The site on this PB1 domain-containing protein from Rhododendron griersonianum posed a problem of mixed chemistry. Acidic, basic and hydrophobic side chains lay close together across a helix, strands and loops, and an antibody Fv had to accommodate them all.

Target sequence: MSTTPRKLMCFCYSGGERMANADGSLGKYMGGVSEATVIEDGISFEELVVKICSRMDMSPDGKSLFYSTSKDKSKHLHMRDVDGVSMMFYLNEDEVDIFVEEETLANTPKECNISSSDTILKRLLF

Starting Fv: VH: EVQLVESGPSLVKPSQTLSLTCSVTGDSITSGSGNWIRKFPGNKLEFMGYINPAGSTSYKPSLKSRISITRDTSKNQYFLQLNSVTAEDTATYYCARKTYYSRGSPQGMEYWGQGTSVTVSS VL: DIQMTQTTSSLSASLGDGITISCRASQDILDDLNWYQQKPDGTVKLLIYYADNLESGVPSRFSGSGSGTDYSLTISNLEQEDIATYFCQQRISENRTFGGGTKLEIK

Folding the sequences together gives this model.
Amino acid sequence: MSTTPRKLMCFCYSGGERMANADGSLGKYMGGVSEATVIEDGISFEELVVKICSRMDMSPDGKSLFYSTSKDKSKHLHMRDVDGVSMMFYLNEDEVDIFVEEETLANTPKECNISSSDTILKRLLF
Amino acid sequence: EVQLVESGPSLVKPSQTLSLTCSVTGDSITSGSGNWIRKFPGNKLEFMGYINPAGSTSYKPSLKSRISITRDTSKNQYFLQLNSVTAEDTATYYCARKTYYSRGSPQGMEYWGQGTSVTVSS
Amino acid sequence: DIQMTQTTSSLSASLGDGITISCRASQDILDDLNWYQQKPDGTVKLLIYYADNLESGVPSRFSGSGSGTDYSLTISNLEQEDIATYFCQQRISENRTFGGGTKLEIK
């Protein structure tokens, strides 16, 4: 086994959208901005988010990362943790497309400091 | 060739608002981010803030309450507004621009203006 | 807030020499470090980005190295035009702080 960490060329995209191919699968990213960087295996998820967002002049707060695979560029796989980063490296050999999106609110929005139980949040989903 | 030129007053009175313009030629500002940096007497550099292609801004925390960075994409210009200036805001002000990579293009480039000297004095 | 420290504020060297300028970050900056040259006339030019990548048009006698918190700029075969102040800058955070600068003089 090599003692040198594997590297991926990352093509990072934000602020646009993926176009549908003729067969209905997701294809080319249009609009927005793009950047390229190199990442080494062993990078943490938190470090990866910071590195990509700094490259794209964005705050890392409230961002989600997605990636495609070498075998299926139409995939849009959510990467959330160290296992997600490891899977991205496993599924891709030389390069990867990474998509930076605003984090979607998982449930009712949190406008106030509400503790766990008995939560009825205001509907400010705009 | 991408060029940046800072313009604005060379003298501003204390408590007033400093307003500077960065005019960009040779490329559209929608393809990159604009940064404002200043150099104090004694040659210390300070990052002030940026505006990205989407129009989102980020500011140095100590300046956040009195700084505003905006742009006009039709004029291809960035703007800096710094409120409530004091003698400590005396500096040379630079705008700088970074372009983003696109497929089929080389790595982005960073360009700086020549700087404009601003003195805050009564 | 990430502090960037250049402990050497000035140095003097002869034409043809090599020199190294150090920069230390208060925390890991993931190689997101730029080096800038400020000429005596005030013009500023990016030399190195991402710690060790040479900007287009910069002579190959300039090189960068380092990782984590410790970074260096090396200039070999010093030329008269290299008289300048050199700054490091981290860009990993949104508040992109600069080092204090290292002034190079050619004796």

All structures and effects on binding came from computation, and none was measured. Binder residues carry H: or L: for the heavy or light chain, while target residues have no prefix. Numbering is sequential along each chain.

Initially, the heavy chain met the strand residues F11, Y13 and V33 to A36, the light chain faced the helix from E47 to R55, and both reached the loop containing D57. Each variant was compared with the parent sequence, the best design up to that point.

## Variant 1: CDR-H2 and CDR-H3

Here H:N52R/H:S102N lowered predicted binding sharply. H:N52 had hydrogen-bonded to the D57 backbone, whereas H:S102 only grazed S34. Arginine may have been too long to replace that short-range bond, but the variant had no reliable pose in which to check.

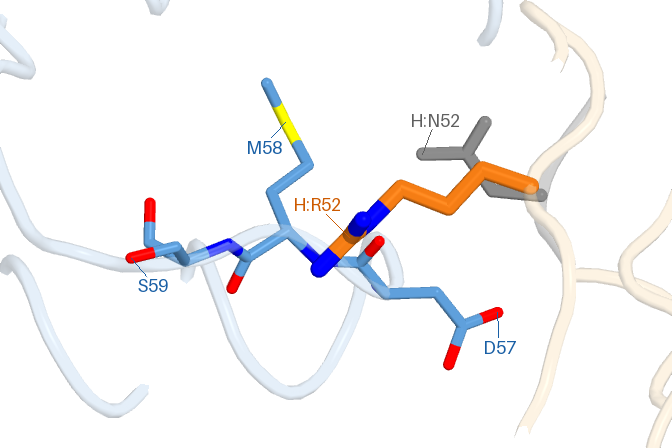
H:N52R is overlaid on the parent pose near D57, M58 and S59, with the old side chain gray, the new one orange and target residues blue. Throughout, dashed lines are the polar contacts of just the one model drawn; the text follows the consensus of the predictions, so the two can differ.

## Variant 2: CDR-H3 and CDR-L3

Carrying H:T99M/L:I92V/L:R96Y, the binder was greatly impaired in predicted binding, and its placement was uncertain. H:T99 had made no lasting contact, L:I92 had rested against V50 and K51, and L:R96 had formed a salt bridge with D57. Tyrosine could not supply that charge, a plausible cause of the loss.

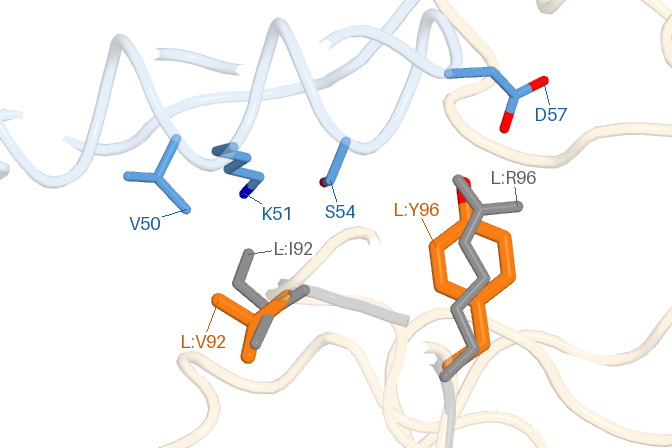
L:I92V/L:R96Y is overlaid on the parent pose near V50, K51, S54 and D57.

## Variant 3: CDR-H3

Against the target, H:Y101D/H:R103I made for a worse predicted binder, with no dependable pose. H:Y101 had covered F11, E35 and A36, while H:R103 had touched F11, hydrogen-bonded to Y13 and paired with D97. The edits removed a positive charge and added a negative one, probably a poor match for these acidic neighbours.

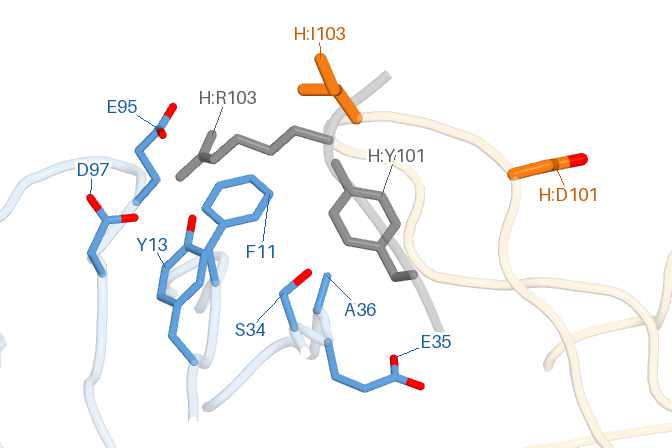
H:Y101D/H:R103I is overlaid on the parent pose near F11, Y13, E35 and D97.

## Variant 4: CDR-H1, CDR-H3 and CDR-L1

H:S33D/H:Y100G/L:L30Y made predicted binding much weaker and left the pose unresolved. H:S33 had hydrogen-bonded to D57, which an aspartate could repel. Glycine removed the H:Y100 ring that had spanned V33, E35, M56 and D57, and tyrosine added bulk where L:L30 had met E47. Any of these could have contributed.

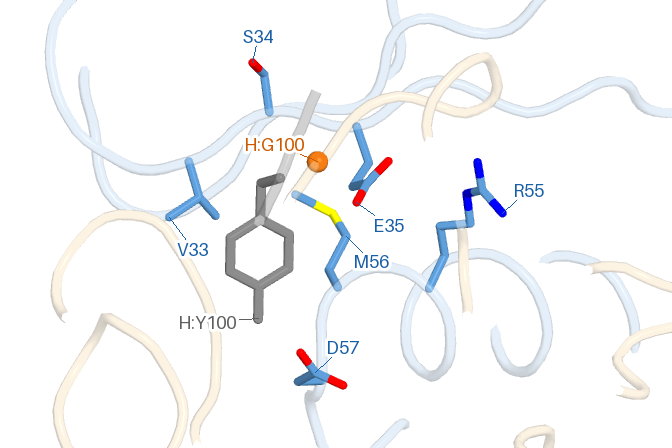
H:Y100G is overlaid on the parent pose near V33, E35, M56 and D57.

## Variant 5: CDR-L3

Here L:I92V/L:E94L/L:N95S reduced computed binding steeply, with no trustworthy pose. Valine shortened the side chain that had lain against V50 and K51, and leucine replaced an acid beside the polar S59. L:N95 had made no regular contact. L:I92V had now appeared in two losses, though never alone.

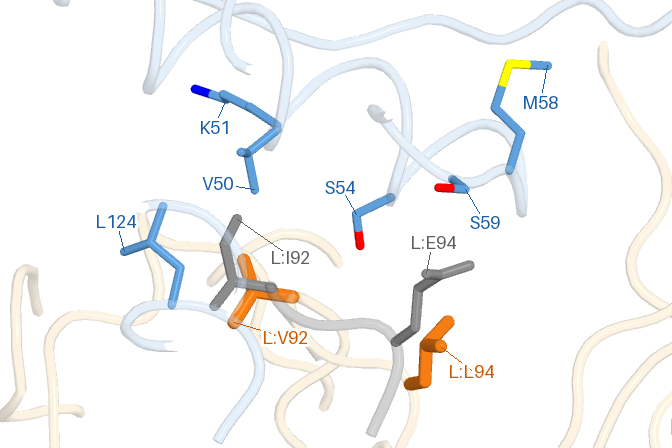
L:I92V/L:E94L is shown near V50, K51, M58 and S59.

## Variant 6: three tyrosines

With H:Y50F/H:Y100W/L:Y50F, the binder was severely impaired in modelled binding and could not be placed reliably. All three positions stayed aromatic but lost their hydroxyls. H:Y50 had hydrogen-bonded to the D57 backbone, H:Y100 had bonded to M56 and D57, and L:Y50 had leaned on K51 and R55. Lost bonds or tryptophan's bulk might have been responsible.

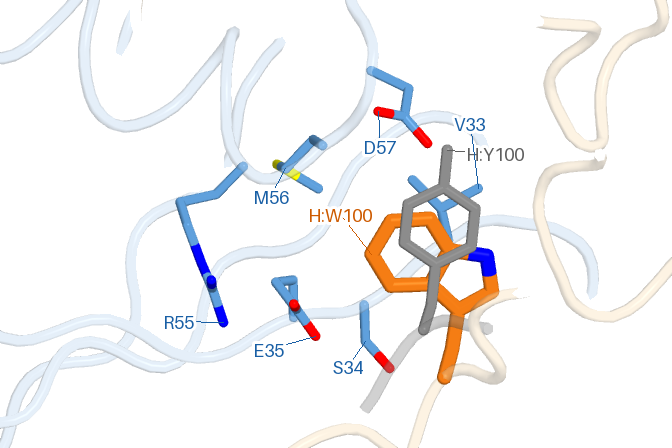
H:Y100W is shown near V33, E35, M56 and D57.

## Variant 7: CDR-H1 and CDR-H3

H:S33V/H:G104D made for a far better predicted binder and became the parent sequence. Valine gave up serine's hydrogen bond to D57 but still packed against it. Position H:104 made no lasting contact before or after, and H:K98 lost its bond to the R55 backbone. These contacts did not explain the gain, though a snugger fit or an altered loop shape was possible.

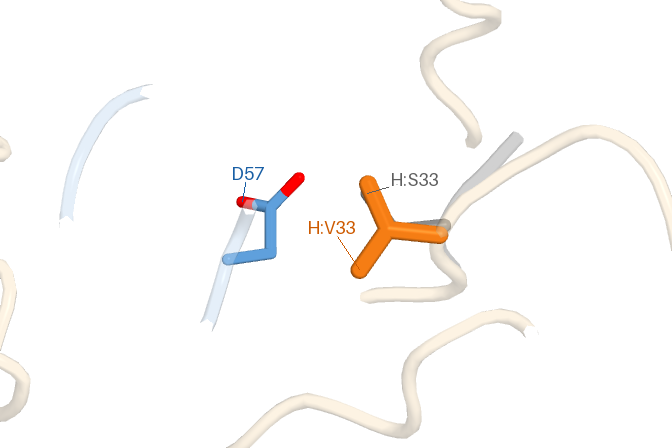
H:S33V is shown beside D57.

## Variant 8: CDR-H3 and CDR-L1

H:Y101K/L:D32E made predicted binding stronger, and both edits were carried forward. L:D32 had hydrogen-bonded to S54, whereas the longer glutamate lay against K51 and R55 and formed salt bridges with both. The L:L30 backbone also gained a bond to K51. Lysine at H:101 retained the backbone bond to S34 but lost tyrosine's packing on F11, E35 and A36. Better charge pairing along the helix probably outweighed that loss.

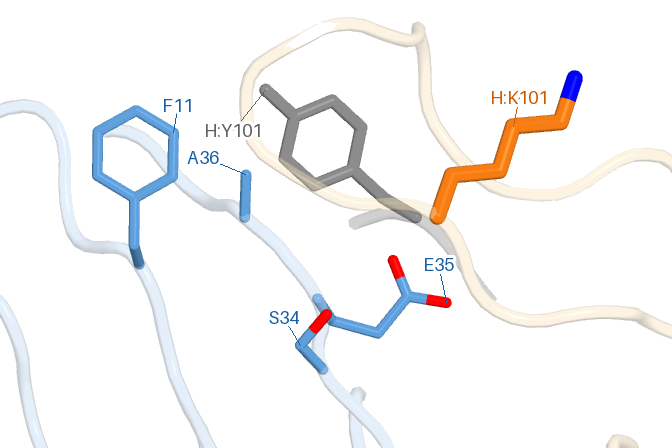
H:Y101K is shown near F11, S34, E35 and A36.

## Variant 9: CDR-H2, CDR-H3 and CDR-L3

Here H:Y50F/H:R103D/L:S93T lowered predicted binding. Phenylalanine still touched D57 but could not hydrogen-bond to its backbone, and H:Y100 stopped packing on D57. H:R103 had met F11 and paired with E95 and D97, despite the nearby K73; aspartate kept none of these contacts. Position L:93 remained out of contact, so the heavy-chain edits were the likelier causes.

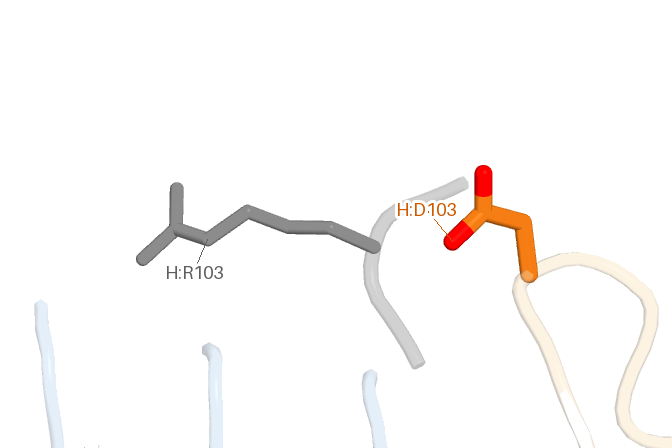
H:R103D is shown with the parent overlaid on the new pose and no target residue close enough to draw.

## Variant 10: CDR-H3 and CDR-L3

Bearing H:Y100W/L:R91T, the binder was greatly impaired in computed binding, with an uncertain pose. L:R91 had formed a salt bridge with D57 in the parent sequence, and threonine lacked both the charge and the reach. Tryptophan may also have crowded the space that H:Y100 had filled between V33 and D57.

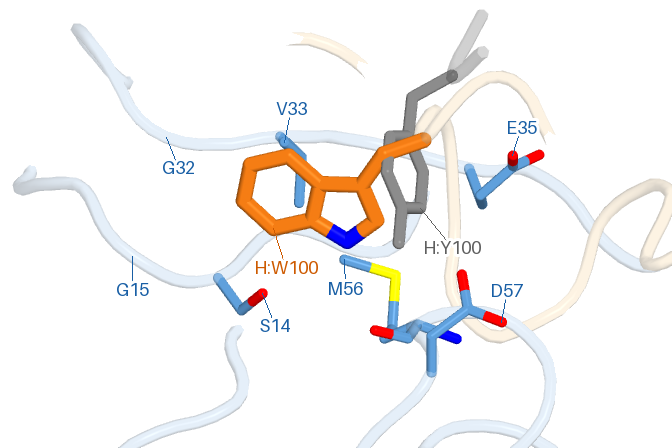
H:Y100W is overlaid on the parent pose near V33, E35, M56 and D57.

## Variant 11: CDR-H3 and CDR-L3

Against the target, H:K101Y/H:Q107S/L:E94H made for a worse predicted binder. Tyrosine recovered its packing on F11, E35 and A36, serine added a hydrogen bond to E35, and histidine traded contact with S59 for S54 and M58. Although H:P53 lost contact with V33, the changes did not readily explain the decline. Added contacts were no guarantee of improvement.

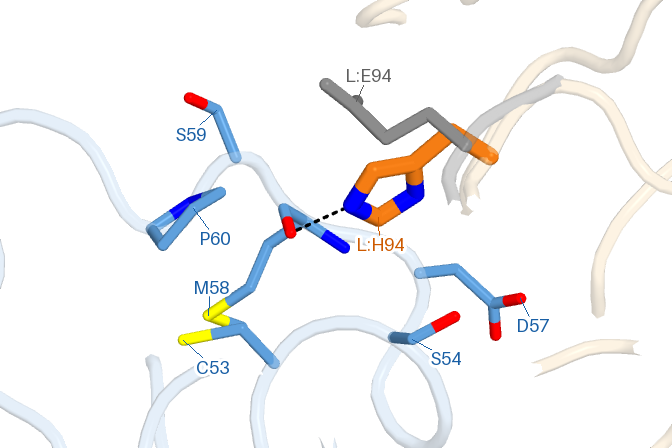
L:E94H is shown near S54, M58 and S59.

## Variant 12: CDR-H2, CDR-H3 and CDR-L3

H:N52D/H:T99P/L:E94L made modelled binding far weaker, and no credible pose emerged. Aspartate removed the hydrogen-bond donor of H:N52 and brought negative charge toward D57. Proline at the noncontacting H:99 may have distorted the loop, while leucine again replaced the glutamate beside S59.

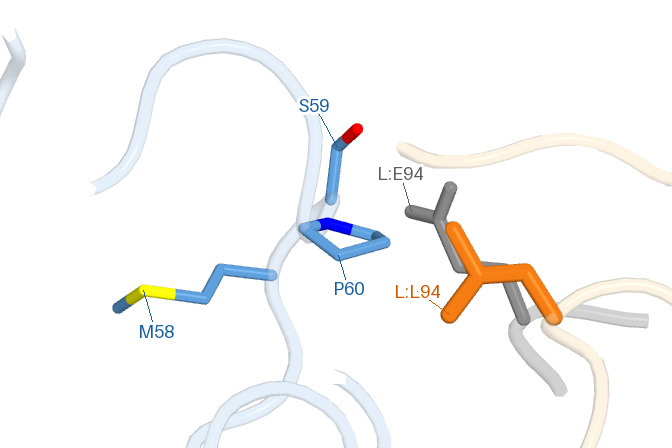
L:E94L is overlaid on the parent pose near M58, S59 and P60.

## Variant 13: CDR-H1, CDR-L1 and CDR-L3

Here H:V33N/L:E32F/L:E94L lowered predicted binding heavily and left the pose in doubt. Phenylalanine could not preserve the salt bridges from L:E32 to K51 and R55, a likely cost. Asparagine also replaced the valine against D57, and the recurring leucine beside S59 further blurred the cause.

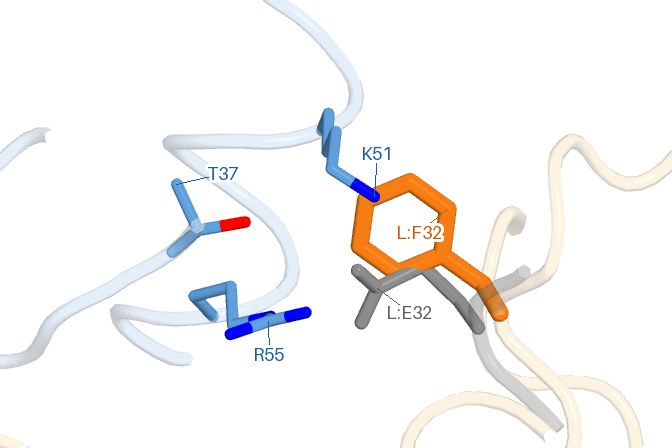
L:E32F is overlaid on the parent pose near T37, K51 and R55.

## Variant 14: CDR-H3 and CDR-L1

Carrying H:K98Y/L:E32Y, the binder was badly impaired in predicted binding and had no dependable placement. H:K98 had paired with E35 and D57 and bonded to the R55 backbone, while L:E32 had paired with K51 and R55. Neutral rings apparently could not replace these complementary charges.

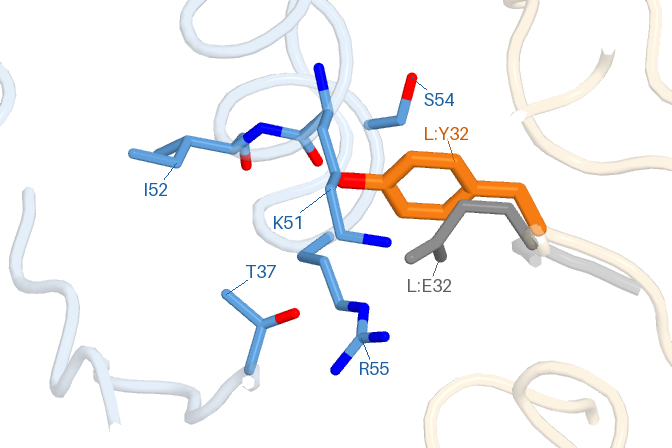
L:E32Y is overlaid on the parent pose near K51, S54 and R55.

## Variant 15: CDR-H3

H:Y100F/H:Q107V left the binder essentially unchanged in predicted binding, so the parent sequence was retained. Phenylalanine kept the packing on V33 and M56 but lost contact with E35 and D57, including the hydrogen bond. H:K98 gained packing on D57, and position H:107 stayed out of contact. The ring at H:100 thus seemed to matter more than its hydroxyl.

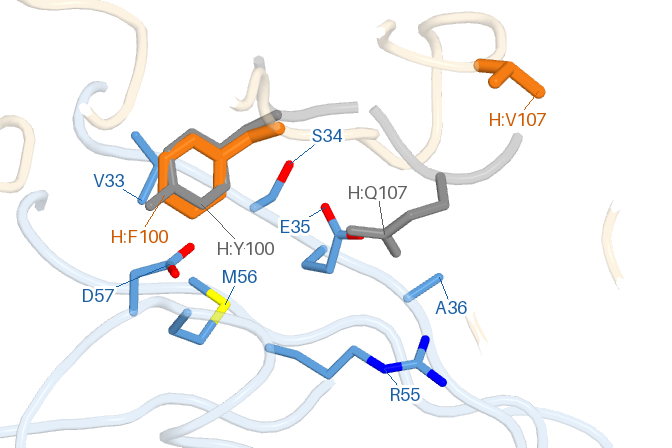
H:Y100F/H:Q107V is shown near V33, E35, M56 and D57.

## Variant 16: CDR-H2 and CDR-L3

H:Y50T/L:E94Q made computed binding much weaker. Threonine lost both the packing and the hydrogen bond that H:Y50 had made with D57, whereas glutamine still touched S59. The shortened H:50 side chain was the likelier cause, although losing the charge at L:94 could also have mattered.

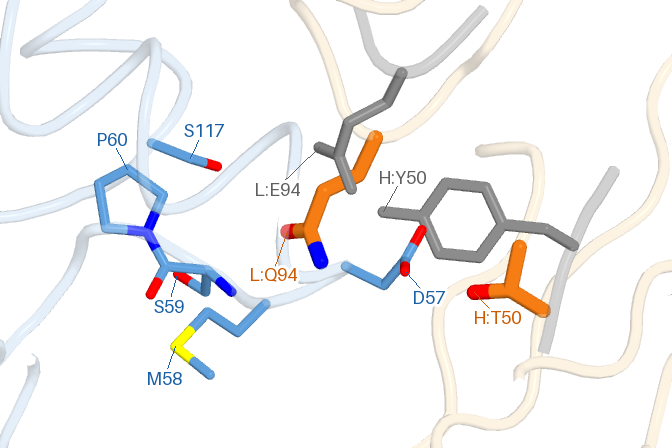
H:Y50T/L:E94Q is shown near D57, M58 and S59.

## Variant 17: CDR-H3 and CDR-L3

Here H:S102P/H:Q107G/L:N95S raised predicted binding, and all three edits were kept. Proline, like serine, only brushed S34, and the other two positions made no lasting contact. Elsewhere, H:Y50 gained a bond to the M58 backbone and H:K98 packed on D57. H:Y100 bonded to the S34 backbone while leaving E35 and M56, and H:P53 left V33. Proline and glycine may have reshaped CDR-H3, repositioning its neighbours.

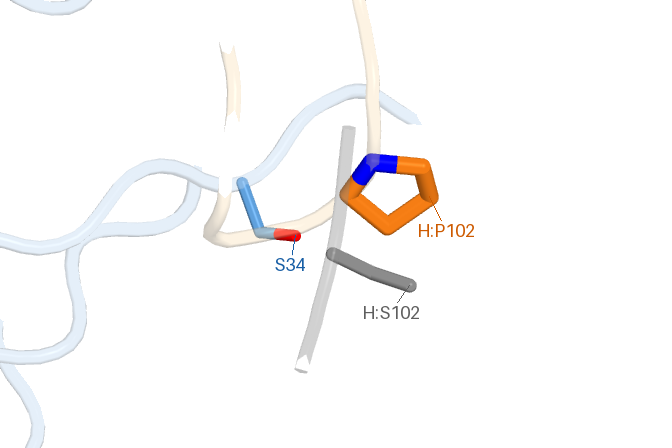
H:S102P is shown beside S34, with the parent overlaid on the new pose.

## What the predictions favored

Variant 17 was the best overall, with a confidently modelled interface and far better predicted binding than the start. It carried H:S33V/H:Y101K/H:S102P/H:G104D/H:Q107G/L:D32E/L:N95S.

Final Fv: VH: EVQLVESGPSLVKPSQTLSLTCSVTGDSITSGVGNWIRKFPGNKLEFMGYINPAGSTSYKPSLKSRISITRDTSKNQYFLQLNSVTAEDTATYYCARKTYKPRDSPGGMEYWGQGTSVTVSS VL: DIQMTQTTSSLSASLGDGITISCRASQDILDELNWYQQKPDGTVKLLIYYADNLESGVPSRFSGSGSGTDYSLTISNLEQEDIATYFCQQRISESRTFGGGTKLEIK

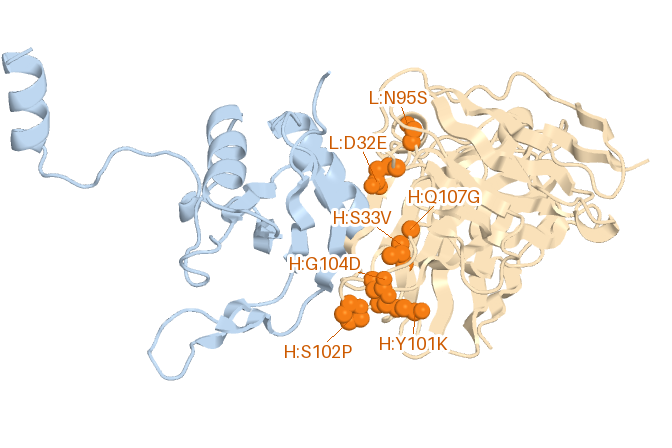
The final complex is shown with the target pale blue, the binder pale orange and side chains that differ from the start as orange spheres.

The predictions favored surrounding D57 with positive charges from H:K98, L:R91 and L:R96, packing from H:V33, and hydrogen bonds to its backbone from H:Y50 and H:N52. Along the helix, they favored an acid at L:32 long enough to reach R55, flanked by the packing of L:L30, L:Y50 and L:I92. On the strands, they favored tyrosine or phenylalanine at H:100 against V33, and arginine at H:103 against F11 and Y13.

Since edits always came in groups, individual contributions remained inferences. With that caution, the predictions argued against acids beside D57, neutral replacements for the salt-bridging residues, glycine or tryptophan at H:100, loss of the H:50 tyrosine, and replacement of L:E94.